Q: The target is a PadR-like family transcriptional regulator from Sulfolobaceae, and the binder is an 85-residue minibinder. Every structure and outcome discussed here is computed by a model; none has been measured in an experiment.
Target sequence: MKMNLERLRKGTLKLLILEALNDKPMHAYEIIKSIEKKFHGIYKPSPGSLYPVLKQLIESGMITVEEKDDKKIYIITDKGKEAFNKMKTEMKNVFTKNNQYRKLVNQLFEIGLIIYNFRDKLSEEDYEKINNIINECKNEIEDLLNKLK
Starting binder sequence: GDEEFDELEEAVDILFLLLATMAYFSGDPEQEAAAEQFAREMREGIREAREVEDPEERQERLERLQERAAFVAGRVEMILGPILQ

Co-folded model of the target and the binder:
């Protein structure tokens, strides 16, 4: 759980940093303030979470940095703008009202919630039966998807 | 102990960021309100659980909060994972 959250946090911060810099070049404190304002003050990235992501974006060529008077200003590159637009489009596609993938994910988690709500009432035999149902469903879906090549 | 509660608080902060980002790109006020409600409920639950004197009850409350966070984390990972990784 925790290790996957850290990867998602970093990926999300990359997207938000690129969005901020797509508007104009910024110092780190301006990037933090831009993100904080976006979430109405409820979330503010710490320097400890921000700087490693800035380093990754520089190393991948998505942003550059210039230093003037001991202050760094970060600038999005053309590669960074292209990456941002691609990620933005993918995010918008997933979160449209009629996105079929998101609807399927929601259905899977509804099944999980049903099982969770009964978890203290299930015997070992009940868990085995439910596991067999899930495995059969998984196999049929895999067979269908493999035919799509 | 207190270390487990600290770790859960950190997870809730990350989950809020992820949920709020999803809400931002959806443009849906209901998703934004849901993200805020999740964070508020989890933070309040953590605060209350820390104050429980009975170690068995405190541990039970911690475990329920951890289960709720894990469920939300799994859903977020399936939705955002393909995009962000």
């Amino acid at each position: 759980m925790k290790m996957n959250l850290e990867r998602l946090r970093k990926g999300t911060l990359k997207l938000l940093i690129l969005e901020a810099l797509n508007d104009k070049p910024m110092h780190a404190y301006e990037i933090i303030k831009s993100i904080e304002k976006k979430f109405h003050g409820i979330y503010k990235p710490s320097p400890g979470s921000l700087y490693p992501v800035l380093k990754q974006l520089i190393e991948s060529g998505m942003i550059t940095v210039e230093e003037k008077d001991d202050k760094k200003i970060y600038i999005i590159t053309d590669k960074g703008k292209e990456a941002f637009n691609k990620m933005k489009t993918e995010m918008k596609n997933v979160f449209t009202k009629n996105n079929q993938y998101r609807k399927l994910v929601n259905q899977l988690f509804e099944i999980g919630l049903i099982i969770y709500n009964f978890r203290d009432k299930l015997s070992e035999e009940d868990y085995e039966k439910i596991n067999n149902i899930i495995n059969e469903c998984k196999n049929e879906i895999e067979d269908l998807l493999n035919k799509l090549k | 102990g207190d270390e487990e509660f600290d770790e859960l608080e950190e997870a809730v902060d990350i989950l809020f960021l992820l949920l709020a980002t999803m809400a931002y790109f959806s443009g849906d006020p209901e998703q934004e309100a849901a993200a805020e409600q999740f964070a508020r409920e989890m933070r309040e639950g953590i605060r209350e659980a820390r104050e429980v004197e009975d170690p068995e009850e405190r541990q039970e409350r911690l475990e329920r909060l951890q289960e709720r966070a894990a469920f939300v984390a799994g859903r977020v990972e399936m939705i955002l994972g393909p995009i962000l990784q």
The starting design is the first incumbent, the design each variant has to beat. Take E32G/M78R: E32 opens the binder's helix 2 and becomes a bare glycine, while M78 on helix 3 becomes a long, charged arginine. Tell me plainly whether this pair helps or harms the binder's binding.

A: It harms binding, by prediction, so the incumbent stays. In the incumbent, E32 hydrogen-bonds to the target's H40, and M78 packs against the target's V105 and F109 while its backbone hydrogen-bonds to Y101. In the variant, neither G32 nor R78 keeps a steady target contact. Glycine has no side chain to offer H40, and a charged arginine probably suits the greasy V105/F109 surface poorly. The two changes came together, so their shares of the loss can't be separated.

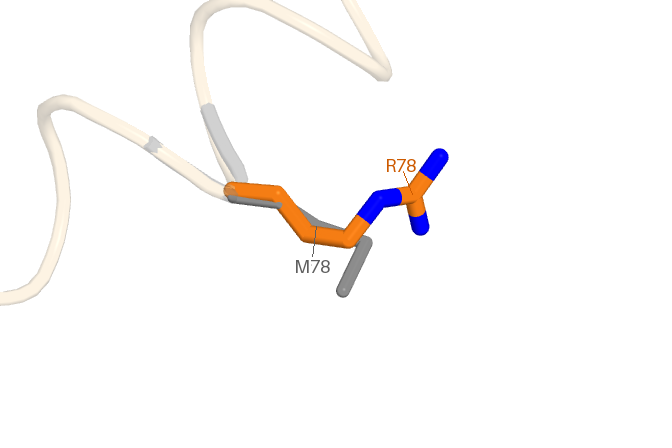
Close-up of M78R, with the old binder laid onto the new pose, the old side chain in gray and the new one in orange; no target residue (these are blue throughout) is close enough to be drawn. Here and below, any dashes link polar atoms that lie close in one sampled model; the description keeps to bonds found in a majority of the models.

Q: I only have budget for variants that improve binding. Does L18R/P82Y qualify? L18 is a greasy residue in the middle of helix 1, and P82 lies near the end of helix 3.

A: It doesn't; predicted binding is flat, and the incumbent stays. L18 packs on the target's L8 and T12. R18 still lies against L8 and adds a hydrogen bond to T12, so the polar contact may offset some of the lost greasy packing. Position 82 has no steady target contact as proline or as tyrosine.

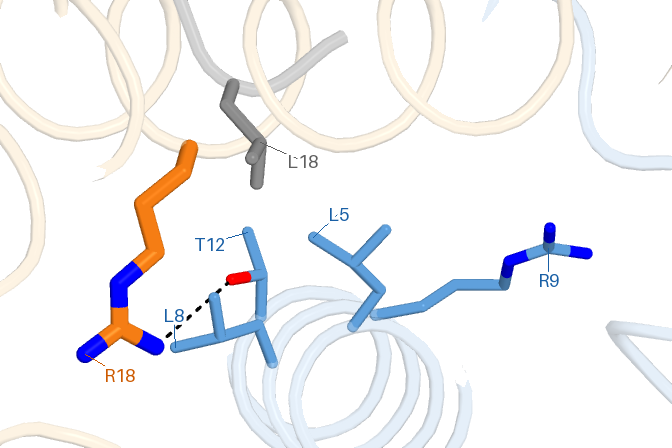
Close-up of L18R beside target residues L5, L8, R9 and T12.

Q: Now G74A/M78I, both on helix 3. G74 gains a methyl group, and M78 swaps a flexible greasy chain for a branched one. Does the binder attach to the target better than before?

A: No, about as before, according to the model, so nothing is carried forward. I78 keeps the packing on V105 and F109 but loses the backbone hydrogen bond to Y101. A74 now packs on F109, which G74 only grazed. A plausible reading is that one greasy side chain stands in for another at 78, with the substitution at 74 making up any shortfall or simply mattering little.

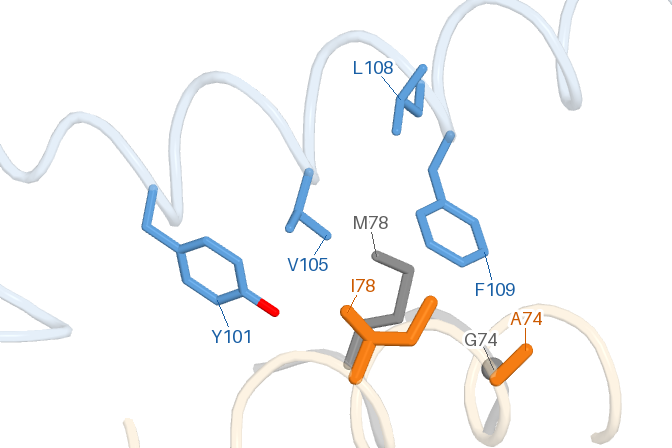
Close-up of M78I and G74A beside target residues Y101, V105, L108 and F109.

Q: Does the L15M variant outperform the incumbent at binding? L15 is on helix 1, and methionine is similarly greasy but more flexible.

A: No, they are predicted to perform alike, and the incumbent stays. Leucine and methionine both pack on the target's L5, which probably explains the tie. E67, away on helix 3, loses its contacts with the target's Y116, with no visible cost.

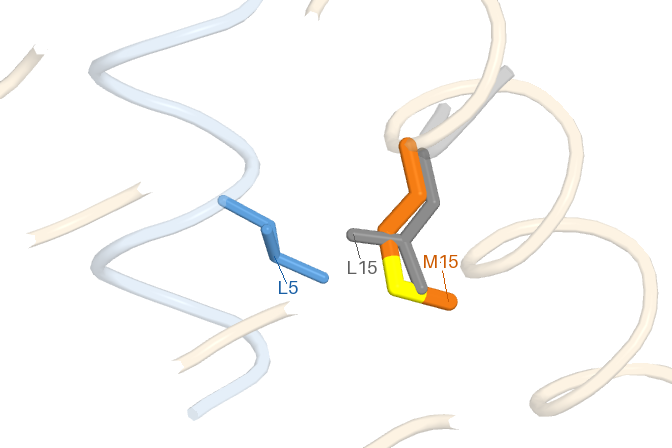
Close-up of L15M beside target residue L5.

Q: Position 18 again, with a neutral polar residue this time: L18Q/Y24H. Y24 sits further along helix 1, and histidine gives it a smaller ring. Is binding worse or better?

A: Neither; it is modelled as unchanged, and the incumbent stays. Q18 still packs on L8 and T12, and its side chain adds hydrogen bonds to T12 and to the backbone of L8. Y24 hydrogen-bonds to the target's E19 and K38; H24 keeps the bond to E19 and the packing on both, but loses the bond to K38. The polar gains at 18 may balance that loss, though the pair can't show it.

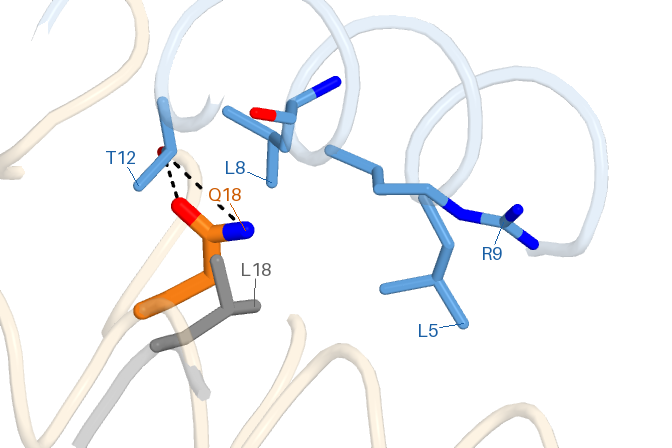
Close-up of L18Q beside target residues L5, L8, R9 and T12.

Q: Rate G74V/E77Y as positive, negative or null for affinity. Both are on helix 3: G74 takes on a branched greasy side chain, and the acidic E77 becomes a large aromatic.

A: Null, most likely, so the incumbent stays. E77 hydrogen-bonds to the target's N4 and packs on N4 and L8. Y77 gives up N4 but holds L8 and reaches M3, which V74 also touches. New greasy contact with M3 may compensate for the lost hydrogen bond.

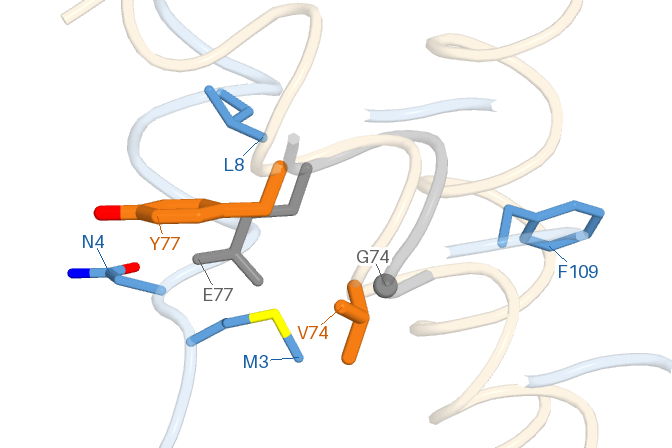
Close-up of E77Y and G74V beside target residues M3, N4, L8 and F109.

Q: Tell me plainly whether L17M/F25L helps or harms. Both positions are on helix 1, and the second trades an aromatic ring for a smaller greasy side chain.

A: Neither, really, in the prediction; the incumbent stays. L17 packs on the target's T12, L13 and Y43, and M17 keeps all three while adding R9. F25 packs on L15, M91 and F95, and L25 keeps only the last two. Both sites stay greasy, which probably accounts for the small effect.

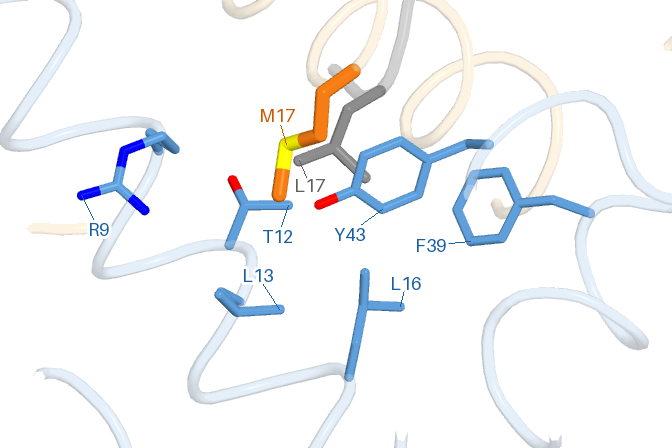
Close-up of L17M beside target residues R9, T12, L13, L16, F39 and Y43.

Q: Does A20G/F71Y qualify as an improvement? A20, on helix 1, loses its methyl group, and F71, on helix 3, gains a hydroxyl.

A: It doesn't; binding is expected to stay flat, and the incumbent stays. A20 packs on the target's F39, which G20 only brushes. F71 packs on F109, G112 and L113; Y71 keeps F109 and L113, and its side chain hydrogen-bonds to the backbone of F109. That new bond may offset the lost packing.

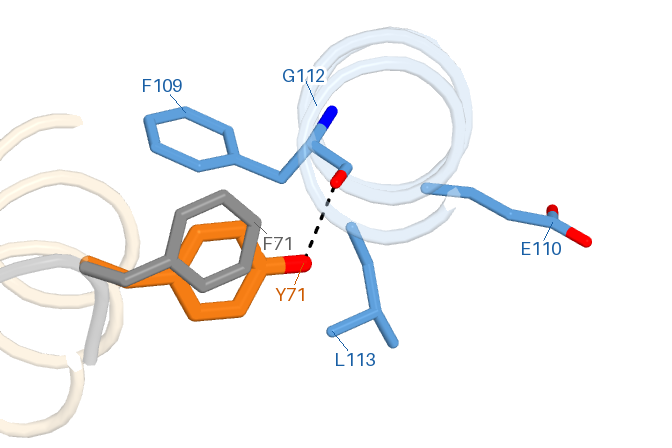
Close-up of F71Y beside target residues F109, E110, G112 and L113.

Q: Next is I14F/M22L, on helix 1. I14 becomes a bulkier aromatic, and M22 becomes a shorter greasy residue. Does the binder attach better with them?

A: No, far less well, by prediction, and the incumbent stays. The listed contacts don't explain so large a drop. I14 packs on the target's L5 and R9, and F14 keeps both and adds L8. M22 packs on F95, and L22 keeps it and adds M91. The larger ring at 14 might fit badly, but the two substitutions were never separated, so that remains a suspicion.

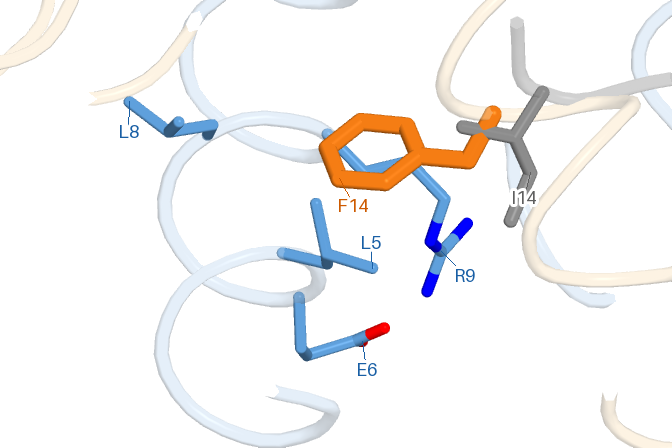
Close-up of I14F beside target residues L5, E6, L8 and R9.

Q: Does the R40F variant outperform the incumbent? R40 is on helix 2, and the substitution replaces a positive charge with a greasy ring.

A: Yes, it is predicted to outperform, and F40 is carried forward in the new incumbent. Neither R40 nor F40 has a steady contact with the target, so the contacts offer no reason for the gain. An effect within the binder itself is possible but not shown. This was a single substitution, so the predicted gain does belong to it.

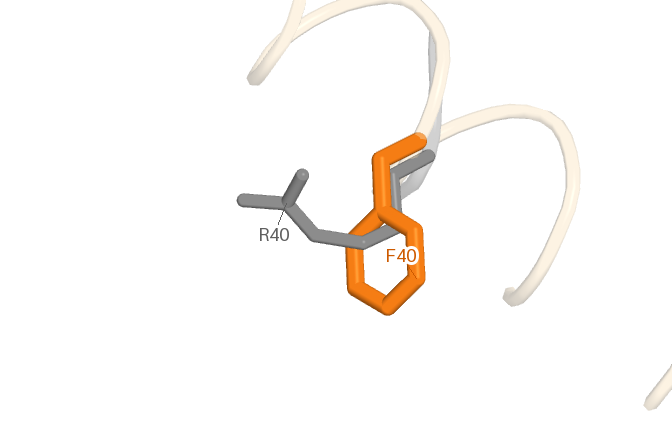
Close-up of R40F; no target residue is close enough to be drawn.

Q: With F40 in place, is binding worse or better with A70E? A70 is a small residue on helix 3, and glutamate is longer and negatively charged.

A: Neither; it is modelled as unchanged, and the incumbent stays. A70 and E70 both merely graze the target's M1. With so little contact before or after, the site probably tolerates the charge because it carries little of the interface.

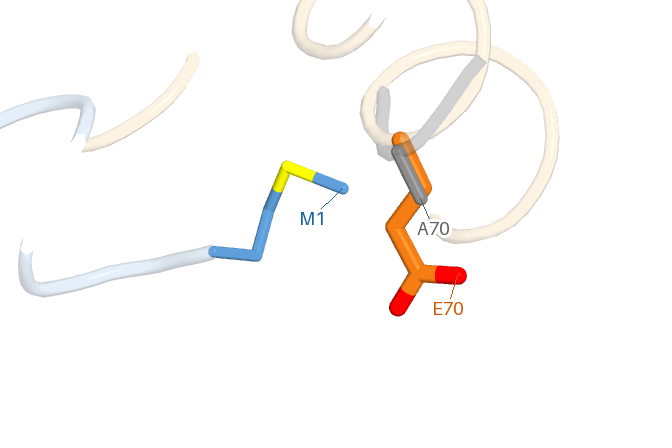
Close-up of A70E beside target residue M1.

Q: Rate T21S, on helix 1, as positive, negative or null. Serine keeps the hydroxyl and drops a methyl group.

A: Null, most likely; the incumbent stays. T21 packs on the target's T12, while S21 only lightly touches T12, L16 and F39. The methyl is a small loss, and F25 nearby picks up packing on L16 and E19 as it gives up K88, which may help to even things out.

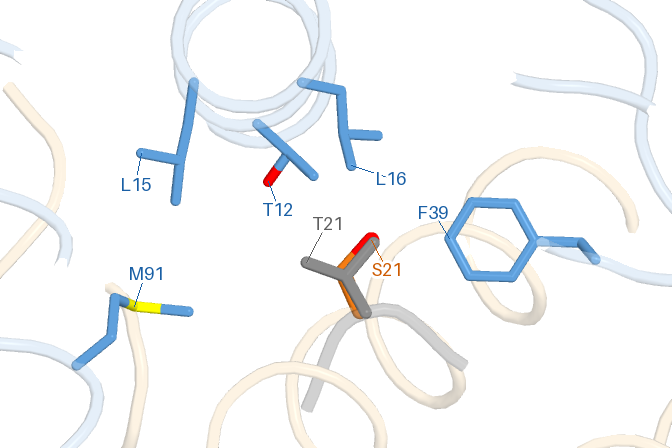
Close-up of T21S beside target residues T12, L15, L16, F39 and M91.

Q: Tell me plainly whether F16Y helps or harms. F16 is on helix 1, and tyrosine keeps the ring but adds a hydroxyl.

A: Neither, really, as far as the model can tell, so the incumbent stays. F16 and Y16 both pack on the target's F39, I42 and Y43. The aromatic ring is probably what this site uses, since the extra hydroxyl brings no new target contact.

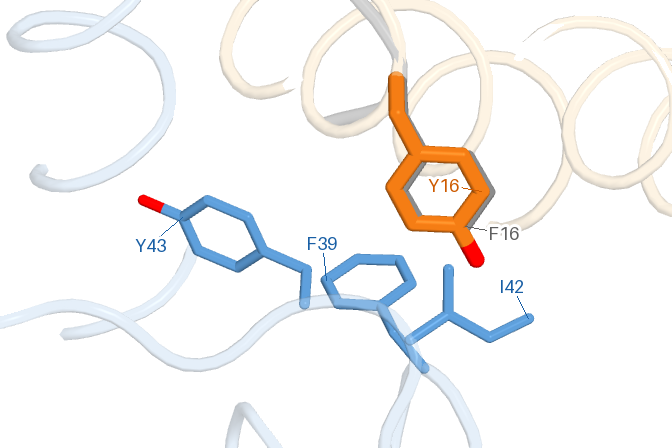
Close-up of F16Y beside target residues F39, I42 and Y43.

Q: Does S26A/Q31R qualify? S26, near the end of helix 1, loses its hydroxyl, and Q31, at the start of helix 2, becomes a longer, positively charged residue.

A: It qualifies; predicted binding goes up, and both substitutions are carried forward. S26 and A26 both pack on the target's F95. Q31 barely reaches F95, whereas R31 packs against it. Nearby, M22 gains V94, and F25 gains E19 and F84. Fuller coverage around F95 may be the reason, but the pair doesn't show which substitution matters.

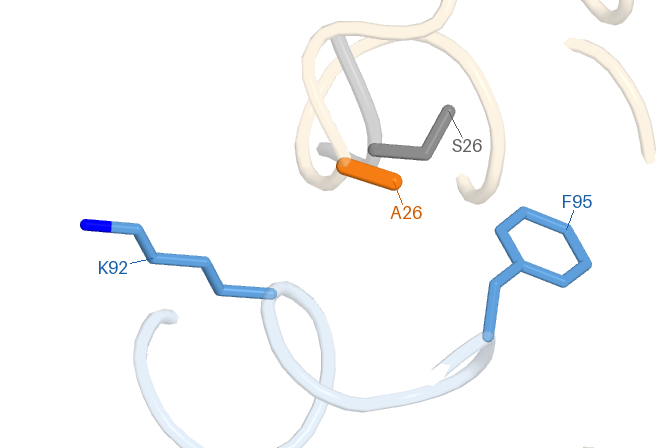
Close-up of S26A beside target residues K92 and F95.

Q: Now R31Q/R75F. The first puts glutamine back at 31 while A26 stays, and the second turns a charged helix 3 residue into a greasy ring. Does the binder attach better?

A: No, less well, by prediction, and the incumbent stays. Q31 falls back to grazing F95, and R102 as well. R75 hydrogen-bonds to the target's N106 and packs on F109; F75 loses that bond, though it packs on both V105 and F109. Either the lost hydrogen bond or the weaker contact at 31 could be to blame.

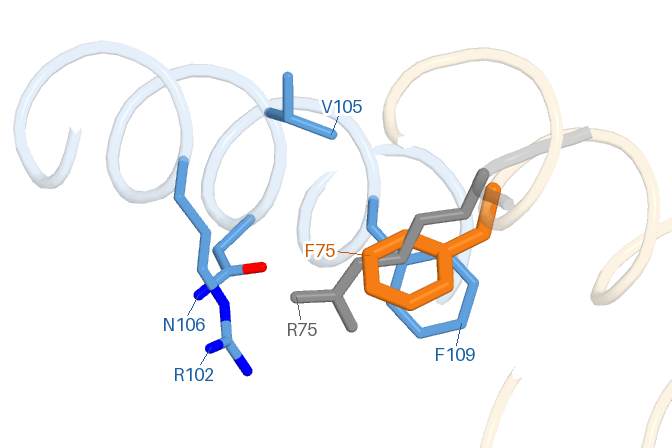
Close-up of R75F beside target residues R102, V105, N106 and F109.

Q: Does R31E/R75F outperform the incumbent? It has the same ring at 75, but the charge at 31 is reversed.

A: No, it is predicted to underperform, and the incumbent stays. E31 gives up F95 for a salt bridge with the target's R102, a sensible pairing of opposite charges that doesn't rescue the variant. F75 again trades the N106 hydrogen bond for packing on V105 and F109. Both variants with F75 also lose R31, so the fault still can't be pinned on one position.

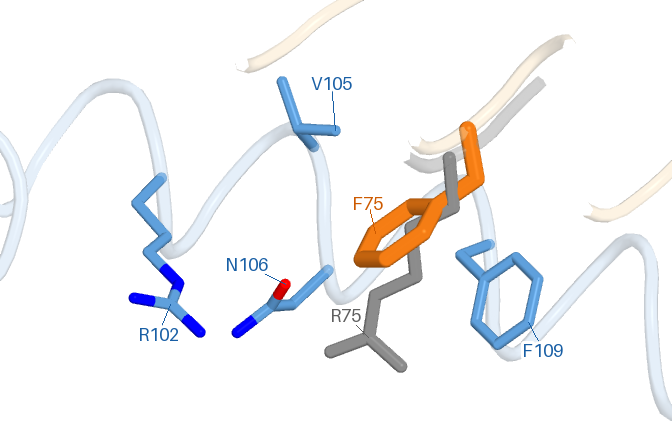
Close-up of R75F, here made together with R31E, beside target residues R102, V105, N106 and F109.

Q: Which design is the overall best, then?

A: The one carrying R40F, S26A and Q31R, which is predicted to bind better than the starting design.
Final binder sequence: GDEEFDELEEAVDILFLLLATMAYFAGDPEREAAAEQFAFEMREGIREAREVEDPEERQERLERLQERAAFVAGRVEMILGPILQ

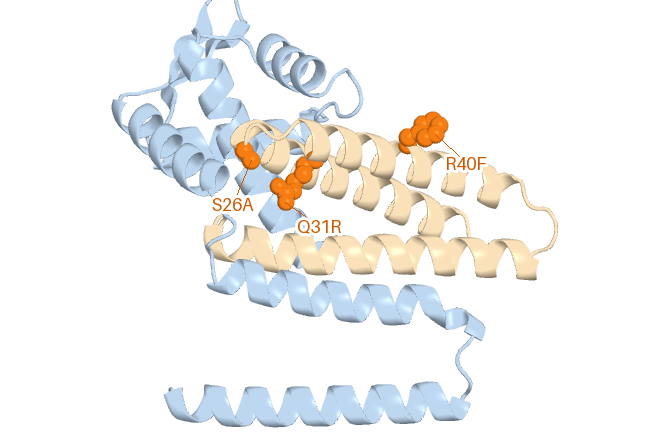
The whole final complex, with the target in pale blue, the binder in pale orange and the side chains that differ from the start as orange spheres.

Q: What does this target want from a binder?

A: The predictions favor a greasy helix 1 laid along the target's L5, L8, T12, F39 and Y43. Positions 15 and 17 accept leucine or methionine, and 16 accepts either aromatic tried. Position 18 is more forgiving: leucine, arginine and glutamine all hold their place against L8 and T12. At 14, isoleucine is the safer choice, since the one variant with phenylalanine there fell far, though M22L came with it.

Around F95, the predictions favor alanine at 26 with arginine at 31, as a pair. On helix 3, position 78 does well with a greasy side chain against V105 and F109; arginine there lost contact in a variant that fared worse, alongside E32G. Keeping R75, with its hydrogen bond to N106, looks prudent, though both variants without it also changed 31. Position 77 can meet L8 as glutamate or, paired with G74V, as tyrosine.

What to avoid, then, is charge against the V105/F109 surface, extra bulk at 14, and giving up R31 and R75 together. R40F is the reminder that a residue with no steady target contact can still shift the prediction, for reasons the contacts don't reveal.